# An antibody Fv against a Mut7-C RNAse domain-containing protein

An aspartate sits in a loop at the middle of this site, with a helix to one side and a strand tyrosine to the other. It belongs to the target, a Mut7-C RNAse domain-containing protein from the Bacteroidota/Chlorobiota group.

Target sequence: MRCSSGKIQYDSQHLAEDALIDQHIYKGFAEHQGPQNVYECRDCGYWHMTSRNAERLPRLQEMIDSGELKRKQNASQWERRF

Starting Fv: VH: QVQLVQSGAEVKKPGSSVKVSCKASGGPLSKLIISWVRQAPGQGLEWMGWISLILDKTNYAQKFQGRVIITADESSNTAYMELNSLKSEDTAVYYCAKFYFIINWSKNKELLLGFDIWGQGTMVTVSS VL: DIVLTQTPLSLPVSLGDQASISCRSSQSLVDSDGNTFLHWYLQKPGQSPKLLIYKMSYRFSGVPDRFSGSGSGTDFTLKISRVEAEDLGVYFCSQTLNPTSITFGAGTKLELK

Predicted starting complex, target first:
Amino acid sequence: MRCSSGKIQYDSQHLAEDALIDQHIYKGFAEHQGPQNVYECRDCGYWHMTSRNAERLPRLQEMIDSGELKRKQNASQWERRF
Amino acid sequence: QVQLVQSGAEVKKPGSSVKVSCKASGGPLSKLIISWVRQAPGQGLEWMGWISLILDKTNYAQKFQGRVIITADESSNTAYMELNSLKSEDTAVYYCAKFYFIINWSKNKELLLGFDIWGQGTMVTVSS
Amino acid sequence: DIVLTQTPLSLPVSLGDQASISCRSSQSLVDSDGNTFLHWYLQKPGQSPKLLIYKMSYRFSGVPDRFSGSGSGTDFTLKISRVEAEDLGVYFCSQTLNPTSITFGAGTKLELK
Repeated sequence: MRCSSGKIQYDSQHLAEDALIDQHIYKGFAEHQGPQNVYECRDCGYWHMTSRNAERLPRLQEMIDSGELKRKQNASQWERRF
Repeated sequence: QVQLVQSGAEVKKPGSSVKVSCKASGGPLSKLIISWVRQAPGQGLEWMGWISLILDKTNYAQKFQGRVIITADESSNTAYMELNSLKSEDTAVYYCAKFYFIINWSKNKELLLGFDIWGQGTMVTVSS
Repeated sequence: DIVLTQTPLSLPVSLGDQASISCRSSQSLVDSDGNTFLHWYLQKPGQSPKLLIYKMSYRFSGVPDRFSGSGSGTDFTLKISRVEAEDLGVYFCSQTLNPTSITFGAGTKLELK
């Protein structure tokens, strides 16, 4: 069932969180760019990403603080060149 | 959480048909993509087809095209797999399983990421 | 159809061992967006399969971190850092690159020596 928001539908919270982190890695977003968290949609019952008025996903924040996100972003850009 | 409960074991003669049911609970079938997978004794898993009420699509494995019919009944929250013209090699445990998925409507793209919930299996034995 | 070849077919272990299971695909499982459509399941005796790893390297919810998946476009590995009794059973790889042609490996039986 298509969501009236038109957003991508993720089957679970865990899946949406993994996808959000993947997007940050692939797109190379700076700290405040891109989606910041996920939520369960009351209309469709699936999960969506959000960038507005969202507390940052704790798992994303941990990756930023540890430097893991930047390391993975750099690795992703290198792999795509080859 | 969604659960899938299947109908009981069946013993069938060659040439007949079998229809296995898969009842969903904990969520509406209309939000699931249901696949059918079988496992013959001592052999691996073999995909048969899937139905999605989300995408209004049904797909069948080429091997089973023309012999398998996969349907869904929203009023009973139940999916069905019917296999026709049974042979002894169709003896197997038949599973229904729910896809783990992402749907991007703007690109008309679905990403099917394996099966996160499985029914308990239905043994179908075909013997004369 | 994409053929998935698992090795070994049987892997005897002692509890606490590291285990490594291989899956090789006849074609690349990477799509144009860089997604790798290789998934791992565990089937314990008398049970339905359970999803362990999706998209090559992502642990499904509730799967312990002693399980890890890695690989390339055609060569994939599932590792268990310290085998526990609940890990015994048959491991299958599966691919969903083309949703009209889904296939499975033949399985690897993880069993006690």

All structures and outcomes here are computed predictions, not measurements. H: and L: mark the binder's heavy and light chains, each numbered sequentially rather than by an antibody scheme. Unprefixed residues, including H14 and L15, are the target's.

## CDR-H3 and its flanking contacts

Step 1 is H:Y100Q + H:F101L. H:Y100 rests against D11, S12 and L15, hydrogen-bonding to S12 and the L15 backbone. H:F101 touches D11 and Y46 and pairs its backbone with that of D11. Predicted affinity comes out about even with the start, which remains the current lead. The glutamine only grazes the target, but the leucine adds a backbone hydrogen bond to D11, which may compensate.

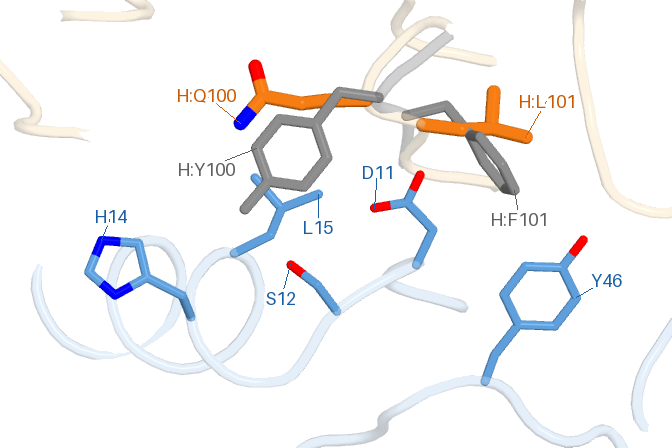
H:Y100Q + H:F101L near D11, S12, L15 and Y46, with old side chains gray, new ones orange and target residues blue. Dashes in these pictures mark polar contacts in a single prediction; the text goes by what most predictions agree on, which may be fewer bonds.

Step 2, H:Y100F + H:I103A, removes that tyrosine's hydroxyl and shortens an isoleucine whose backbone pairs with Q9. The variant is predicted to engage the target far less tightly than the current lead. The phenylalanine retains only L15, while the alanine keeps the backbone bond. Lost hydrogen bonds or a less well braced loop could be responsible.

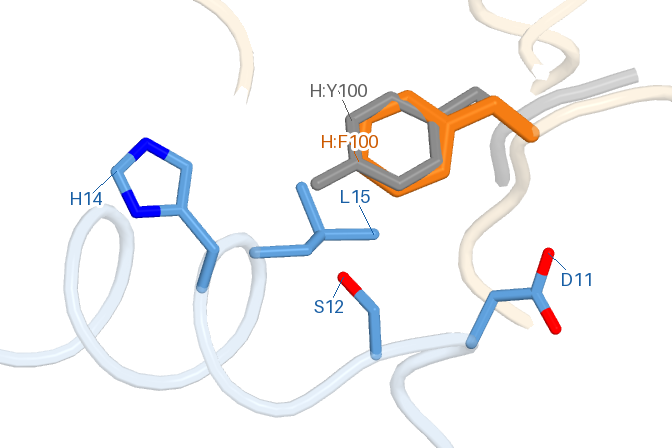
H:Y100F beside D11, S12, H14 and L15.

Step 3 tries L:Y54D + L:S61G. Framework residue L:Y54 lies against L15 and hydrogen-bonds to D18, and L:S61 touches H14. The computed call is that binding is down. The aspartate finds no stable contact, the glycine hardly reaches H14, and H:Y100 loses its packing against S12. A short acid probably suits neither hydrophobic L15 nor acidic D18.

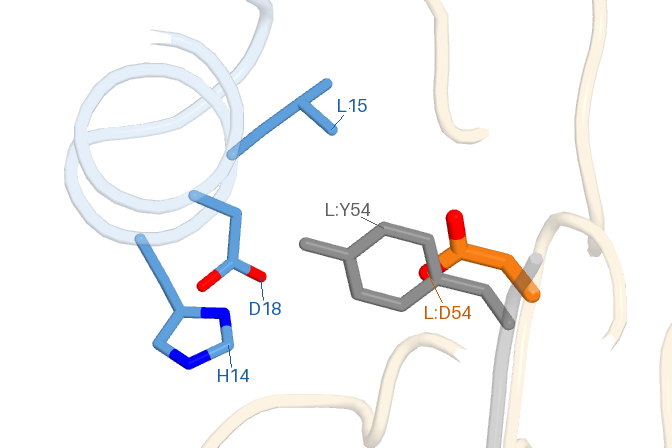
L:Y54D beside H14, L15 and D18.

Step 4, H:F101Y + L:Y54D, repeats that aspartate and adds a hydroxyl to the ring touching D11 and Y46. The pair would seem to leave predicted affinity far lower. No reliable pose emerges, so contacts cannot explain the drop.

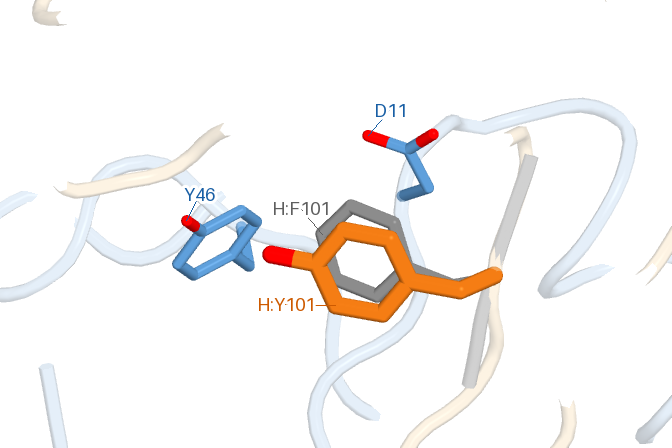
H:F101Y overlaid on the current lead's pose, with D11 and Y46.

Step 5 makes H:I102L + H:N104G, where the isoleucine nestles against Y10 and L15 and the asparagine against I8. Following these substitutions, modelled binding is sharply reduced, and the Fv's placement is uncertain. Altered branching and a flexible glycine might unsettle the loop.

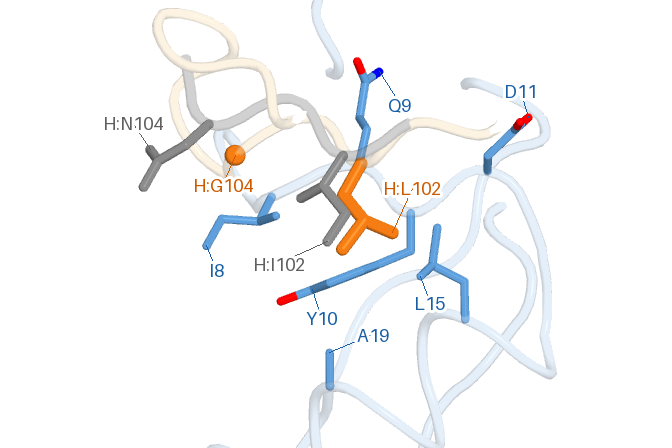
H:I102L + H:N104G overlaid on the current lead's pose, with I8, Y10 and L15.

Step 6 is H:K31D + H:L113D. The CDR-H1 lysine contacts Y46 and hydrogen-bonds to the C44 backbone, and the leucine touches L15. In simulations, the variant binds far less favorably than the current lead and has no dependable pose. Extra acids plausibly clash with an already acidic site.

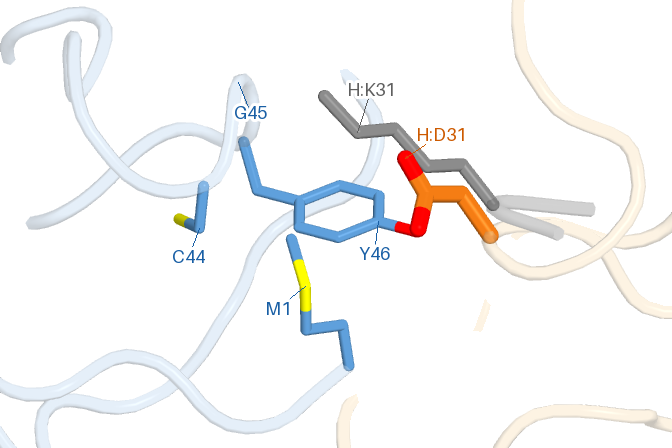
H:K31D overlaid on the current lead's pose, with C44, G45 and Y46.

Step 7, H:F101R + H:W105L, replaces the ring beside D11 and Y46 and a tryptophan that covers M1, R2 and Q9 and hydrogen-bonds to Q9. Computed affinity comes out roughly level with the current lead. The leucine merely brushes Q9, but the arginine hydrogen-bonds to Y46, its backbone gains a bond to D11, and H:I103 reaches Y46. These gains may offset the missing tryptophan.

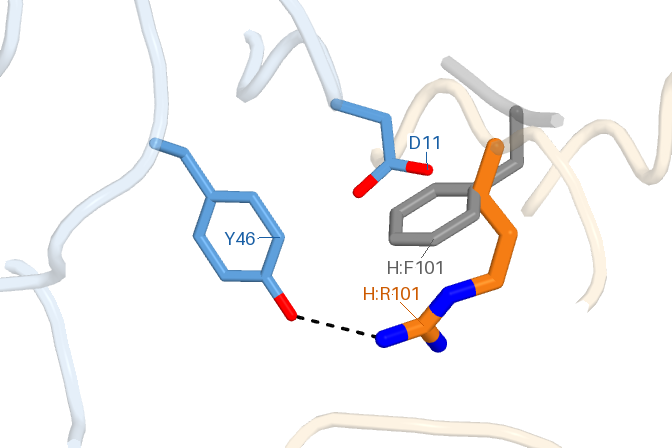
H:F101R beside D11 and Y46.

Step 8, H:D116S + L:Y54R, removes an acid close to D11 and replaces the tyrosine on L15 and D18. This binder is expected to hold the target far less tightly than the current lead. With no trustworthy pose, the cause is unclear. Both changes look electrostatically sensible, so losing the tyrosine's packing may outweigh charge.

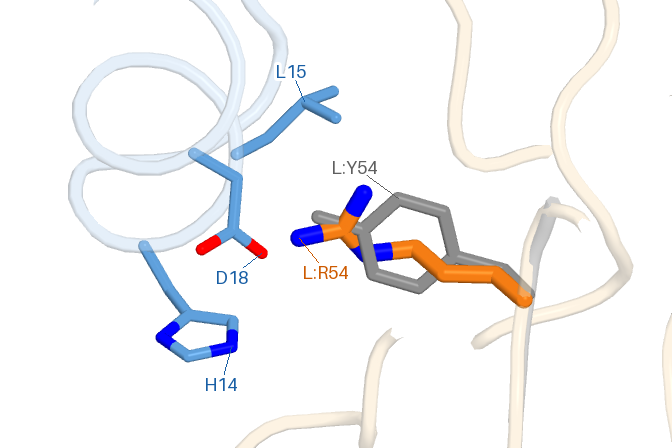
L:Y54R overlaid on the current lead's pose, with H14, L15 and D18.

Step 9, H:Y100G + H:F101A, strips the rings that span D11, S12, L15 and Y46. The prediction is that binding is down. Backbone bonding to D11 persists and H:I54 gains M1 and Y46, but the glycine makes little contact, H:I102 leaves L15 and H:W105 leaves M1. Such small residues probably leave the interface underfilled.

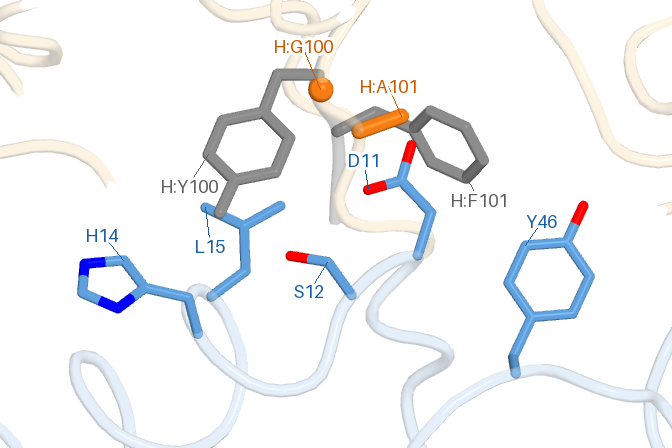
H:Y100G + H:F101A beside D11, S12, L15 and Y46.

Step 10, H:F99Y + H:F101Y, adds hydroxyls to a ring that skims D11 and to the one against D11 and Y46. This appears to leave modelled affinity much lower. H:Y99 still only skims D11. H:Y101 gains a hydrogen bond to Y46, but H:K31 loses its bonds to C44 and Y46, and H:Y100 its packing on S12. Taken with step 4, this suggests that tyrosine at H:101 disturbs its neighbors, though it is never tested alone.

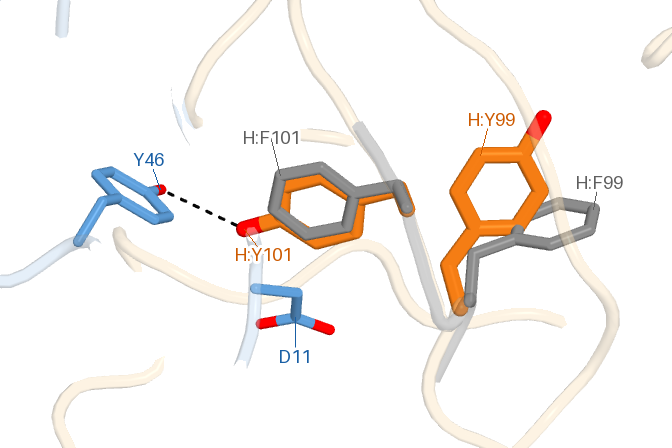
H:F99Y + H:F101Y beside D11 and Y46.

## CDR-H1, CDR-L2 and the loop between them

Step 11 combines H:K31R + L:Y58H. The lysine contacts C44 and Y46, while the tyrosine lies on D18 and D22 and hydrogen-bonds to D22. With these substitutions, predicted binding is enhanced, and the variant becomes the current lead. The arginine keeps Y46 but releases C44. The histidine keeps the D18 contact and the D22 bond, and L:Y54 now also rests on D18. The smaller ring may let the light chain settle against the acidic helix.

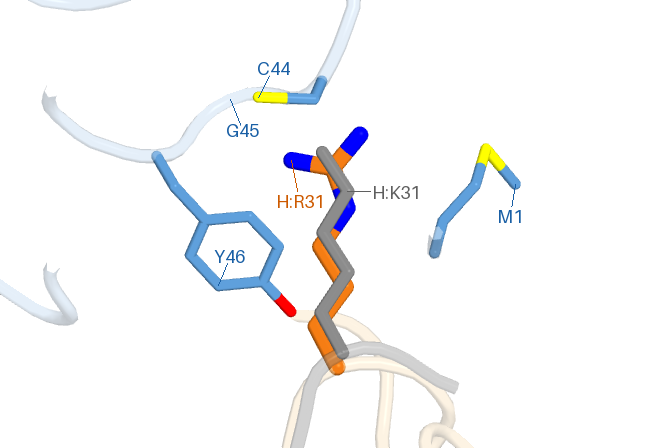
H:K31R beside M1, C44, G45 and Y46.

Step 12, H:F99L + H:Y100R, replaces the ring skimming D11 and the tyrosine contacting D11, S12 and L15. In simulations, the variant binds about as favorably as the current lead and is not kept. The leucine remains marginal, the arginine retains only L15, and L:S61 slips off H14. Arginine's long aliphatic stem may stand in for the ring, and the tyrosine's hydrogen bonds seem dispensable here.

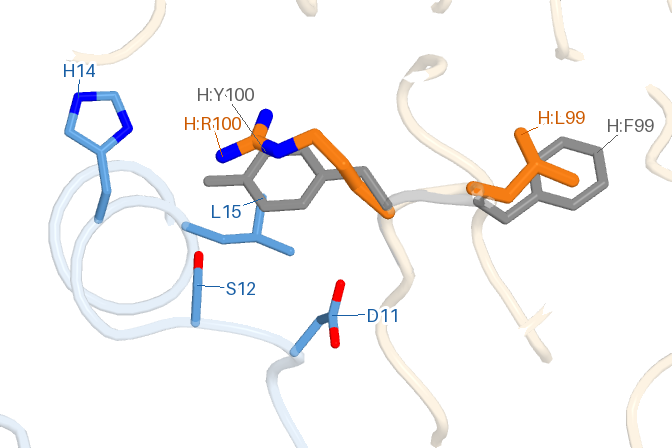
H:F99L + H:Y100R beside D11, S12, H14 and L15.

Step 13, H:R31K + H:N104D, restores lysine where arginine touches Y46 and puts an acid where asparagine touches I8. Expected affinity comes out about even, so the current lead stays. The lysine regains the C44 bond and the aspartate keeps I8. Either base seems to serve at H:31, which hints, without isolating it, that L:Y58H mattered in step 11.

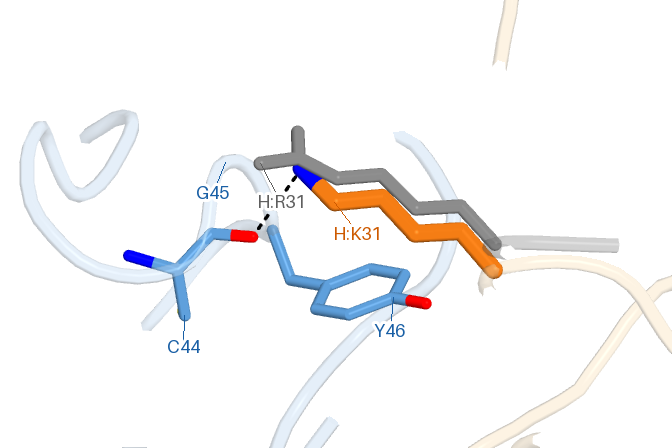
H:R31K beside C44, G45 and Y46.

Step 14, H:N104D + L:F60D, repeats the substitution beside I8 and replaces a phenylalanine that scarcely meets H14. The variant is predicted to engage far less tightly than the current lead, and no convincing pose forms. Since H:N104D is tolerated in step 13, suspicion falls on L:F60D, which may remove support beneath CDR-L2.

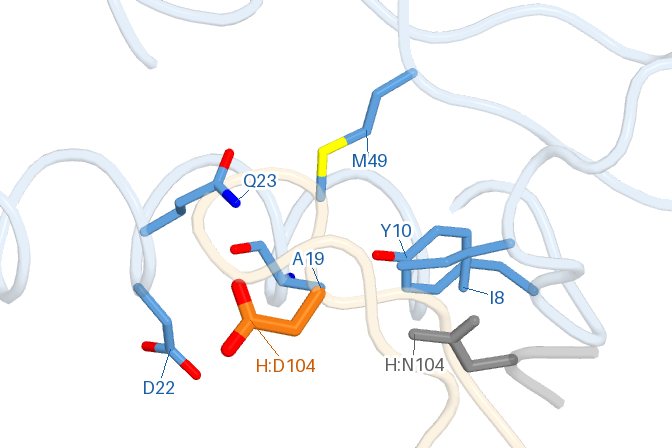
H:N104D overlaid on the current lead's pose, with I8, Y10 and D22.

## CDR-H3 along the target's N-terminal loop and helix

Step 15 is H:F101H + H:S106N. The phenylalanine sits against D11 and Y46, and the serine has no lasting target contact. The computed call is that binding is up, and this variant becomes the current lead. The histidine preserves the packing while adding hydrogen bonds to D11 and Y46, although H:R31 loses its backbone bond to Y46. The asparagine hydrogen-bonds to R2 and the G6 backbone. A compact polar ring and a longer reach at the loop tip could both contribute.

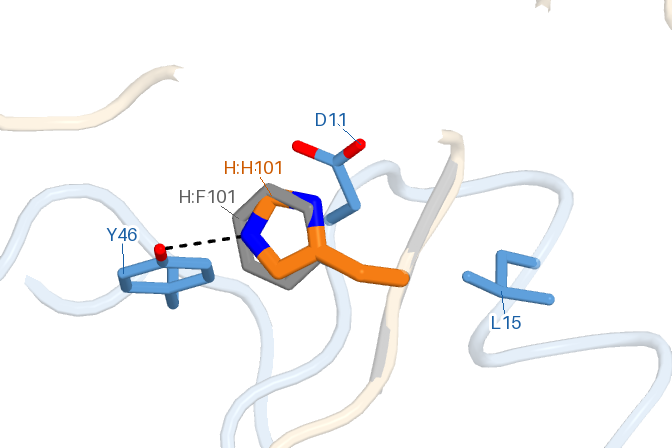
H:F101H beside D11, L15 and Y46.

Step 16, H:Y100R + L:S61A, changes the tyrosine on D11, S12 and L15 and the serine against H14. The pair would seem to leave predicted affinity far lower, with no pose firm enough to read contacts from. Arginine is tolerated in step 12, so the cause may be the lost serine or a poorer fit beside the new H:H101.

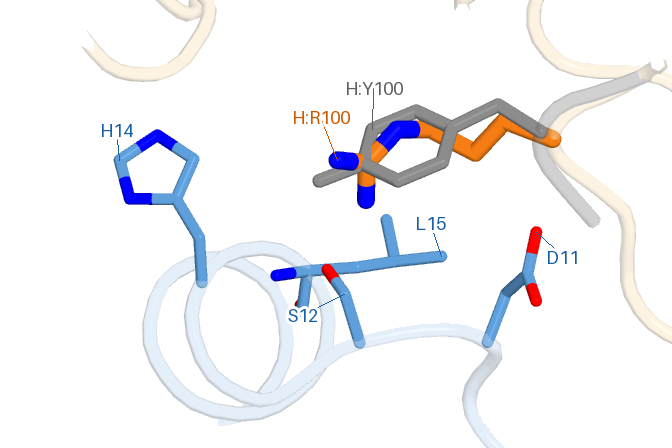
H:Y100R overlaid on the current lead's pose, with D11, S12, H14 and L15.

## The whole interface

The best design comes from step 15 and carries H:K31R + H:F101H + H:S106N + L:Y58H. It is predicted to bind far better than the start, with a confidently modelled interface.

Final Fv: VH: QVQLVQSGAEVKKPGSSVKVSCKASGGPLSRLIISWVRQAPGQGLEWMGWISLILDKTNYAQKFQGRVIITADESSNTAYMELNSLKSEDTAVYYCAKFYHIINWNKNKELLLGFDIWGQGTMVTVSS VL: DIVLTQTPLSLPVSLGDQASISCRSSQSLVDSDGNTFLHWYLQKPGQSPKLLIYKMSHRFSGVPDRFSGSGSGTDFTLKISRVEAEDLGVYFCSQTLNPTSITFGAGTKLELK

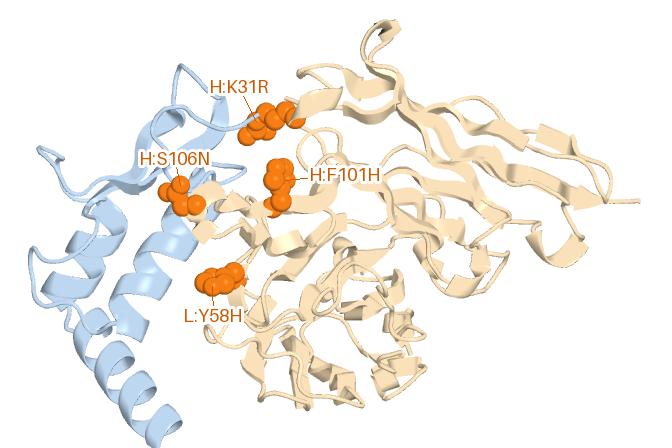
The final complex, with the target pale blue, the binder pale orange and side chains that differ from the start as orange spheres.

The predictions favor a CDR-H3 that pairs its backbone with Q9 and D11, and basic residues facing the target's acids. In the final model, H:R31 and H:K98 form salt bridges with D11, and L:K55 with D22. They also favor histidine at H:101 to link D11 and Y46, asparagine at H:106 to reach R2 and G6, and histidine at L:58 against D18 and D22. L15 is covered by aromatic or aliphatic side chains at H:100, H:102, H:113 and L:54, and H:100 accepts long polar replacements in some settings.

Because substitutions come in pairs, individual blame is tentative. The predictions argue against tyrosine at H:101, very small residues at both H:100 and H:101, charged replacements for L:Y54, and acids at H:31, H:113 or L:60. They likewise favor keeping H:I102, H:I103 and L:S61, and avoiding glycine at H:104.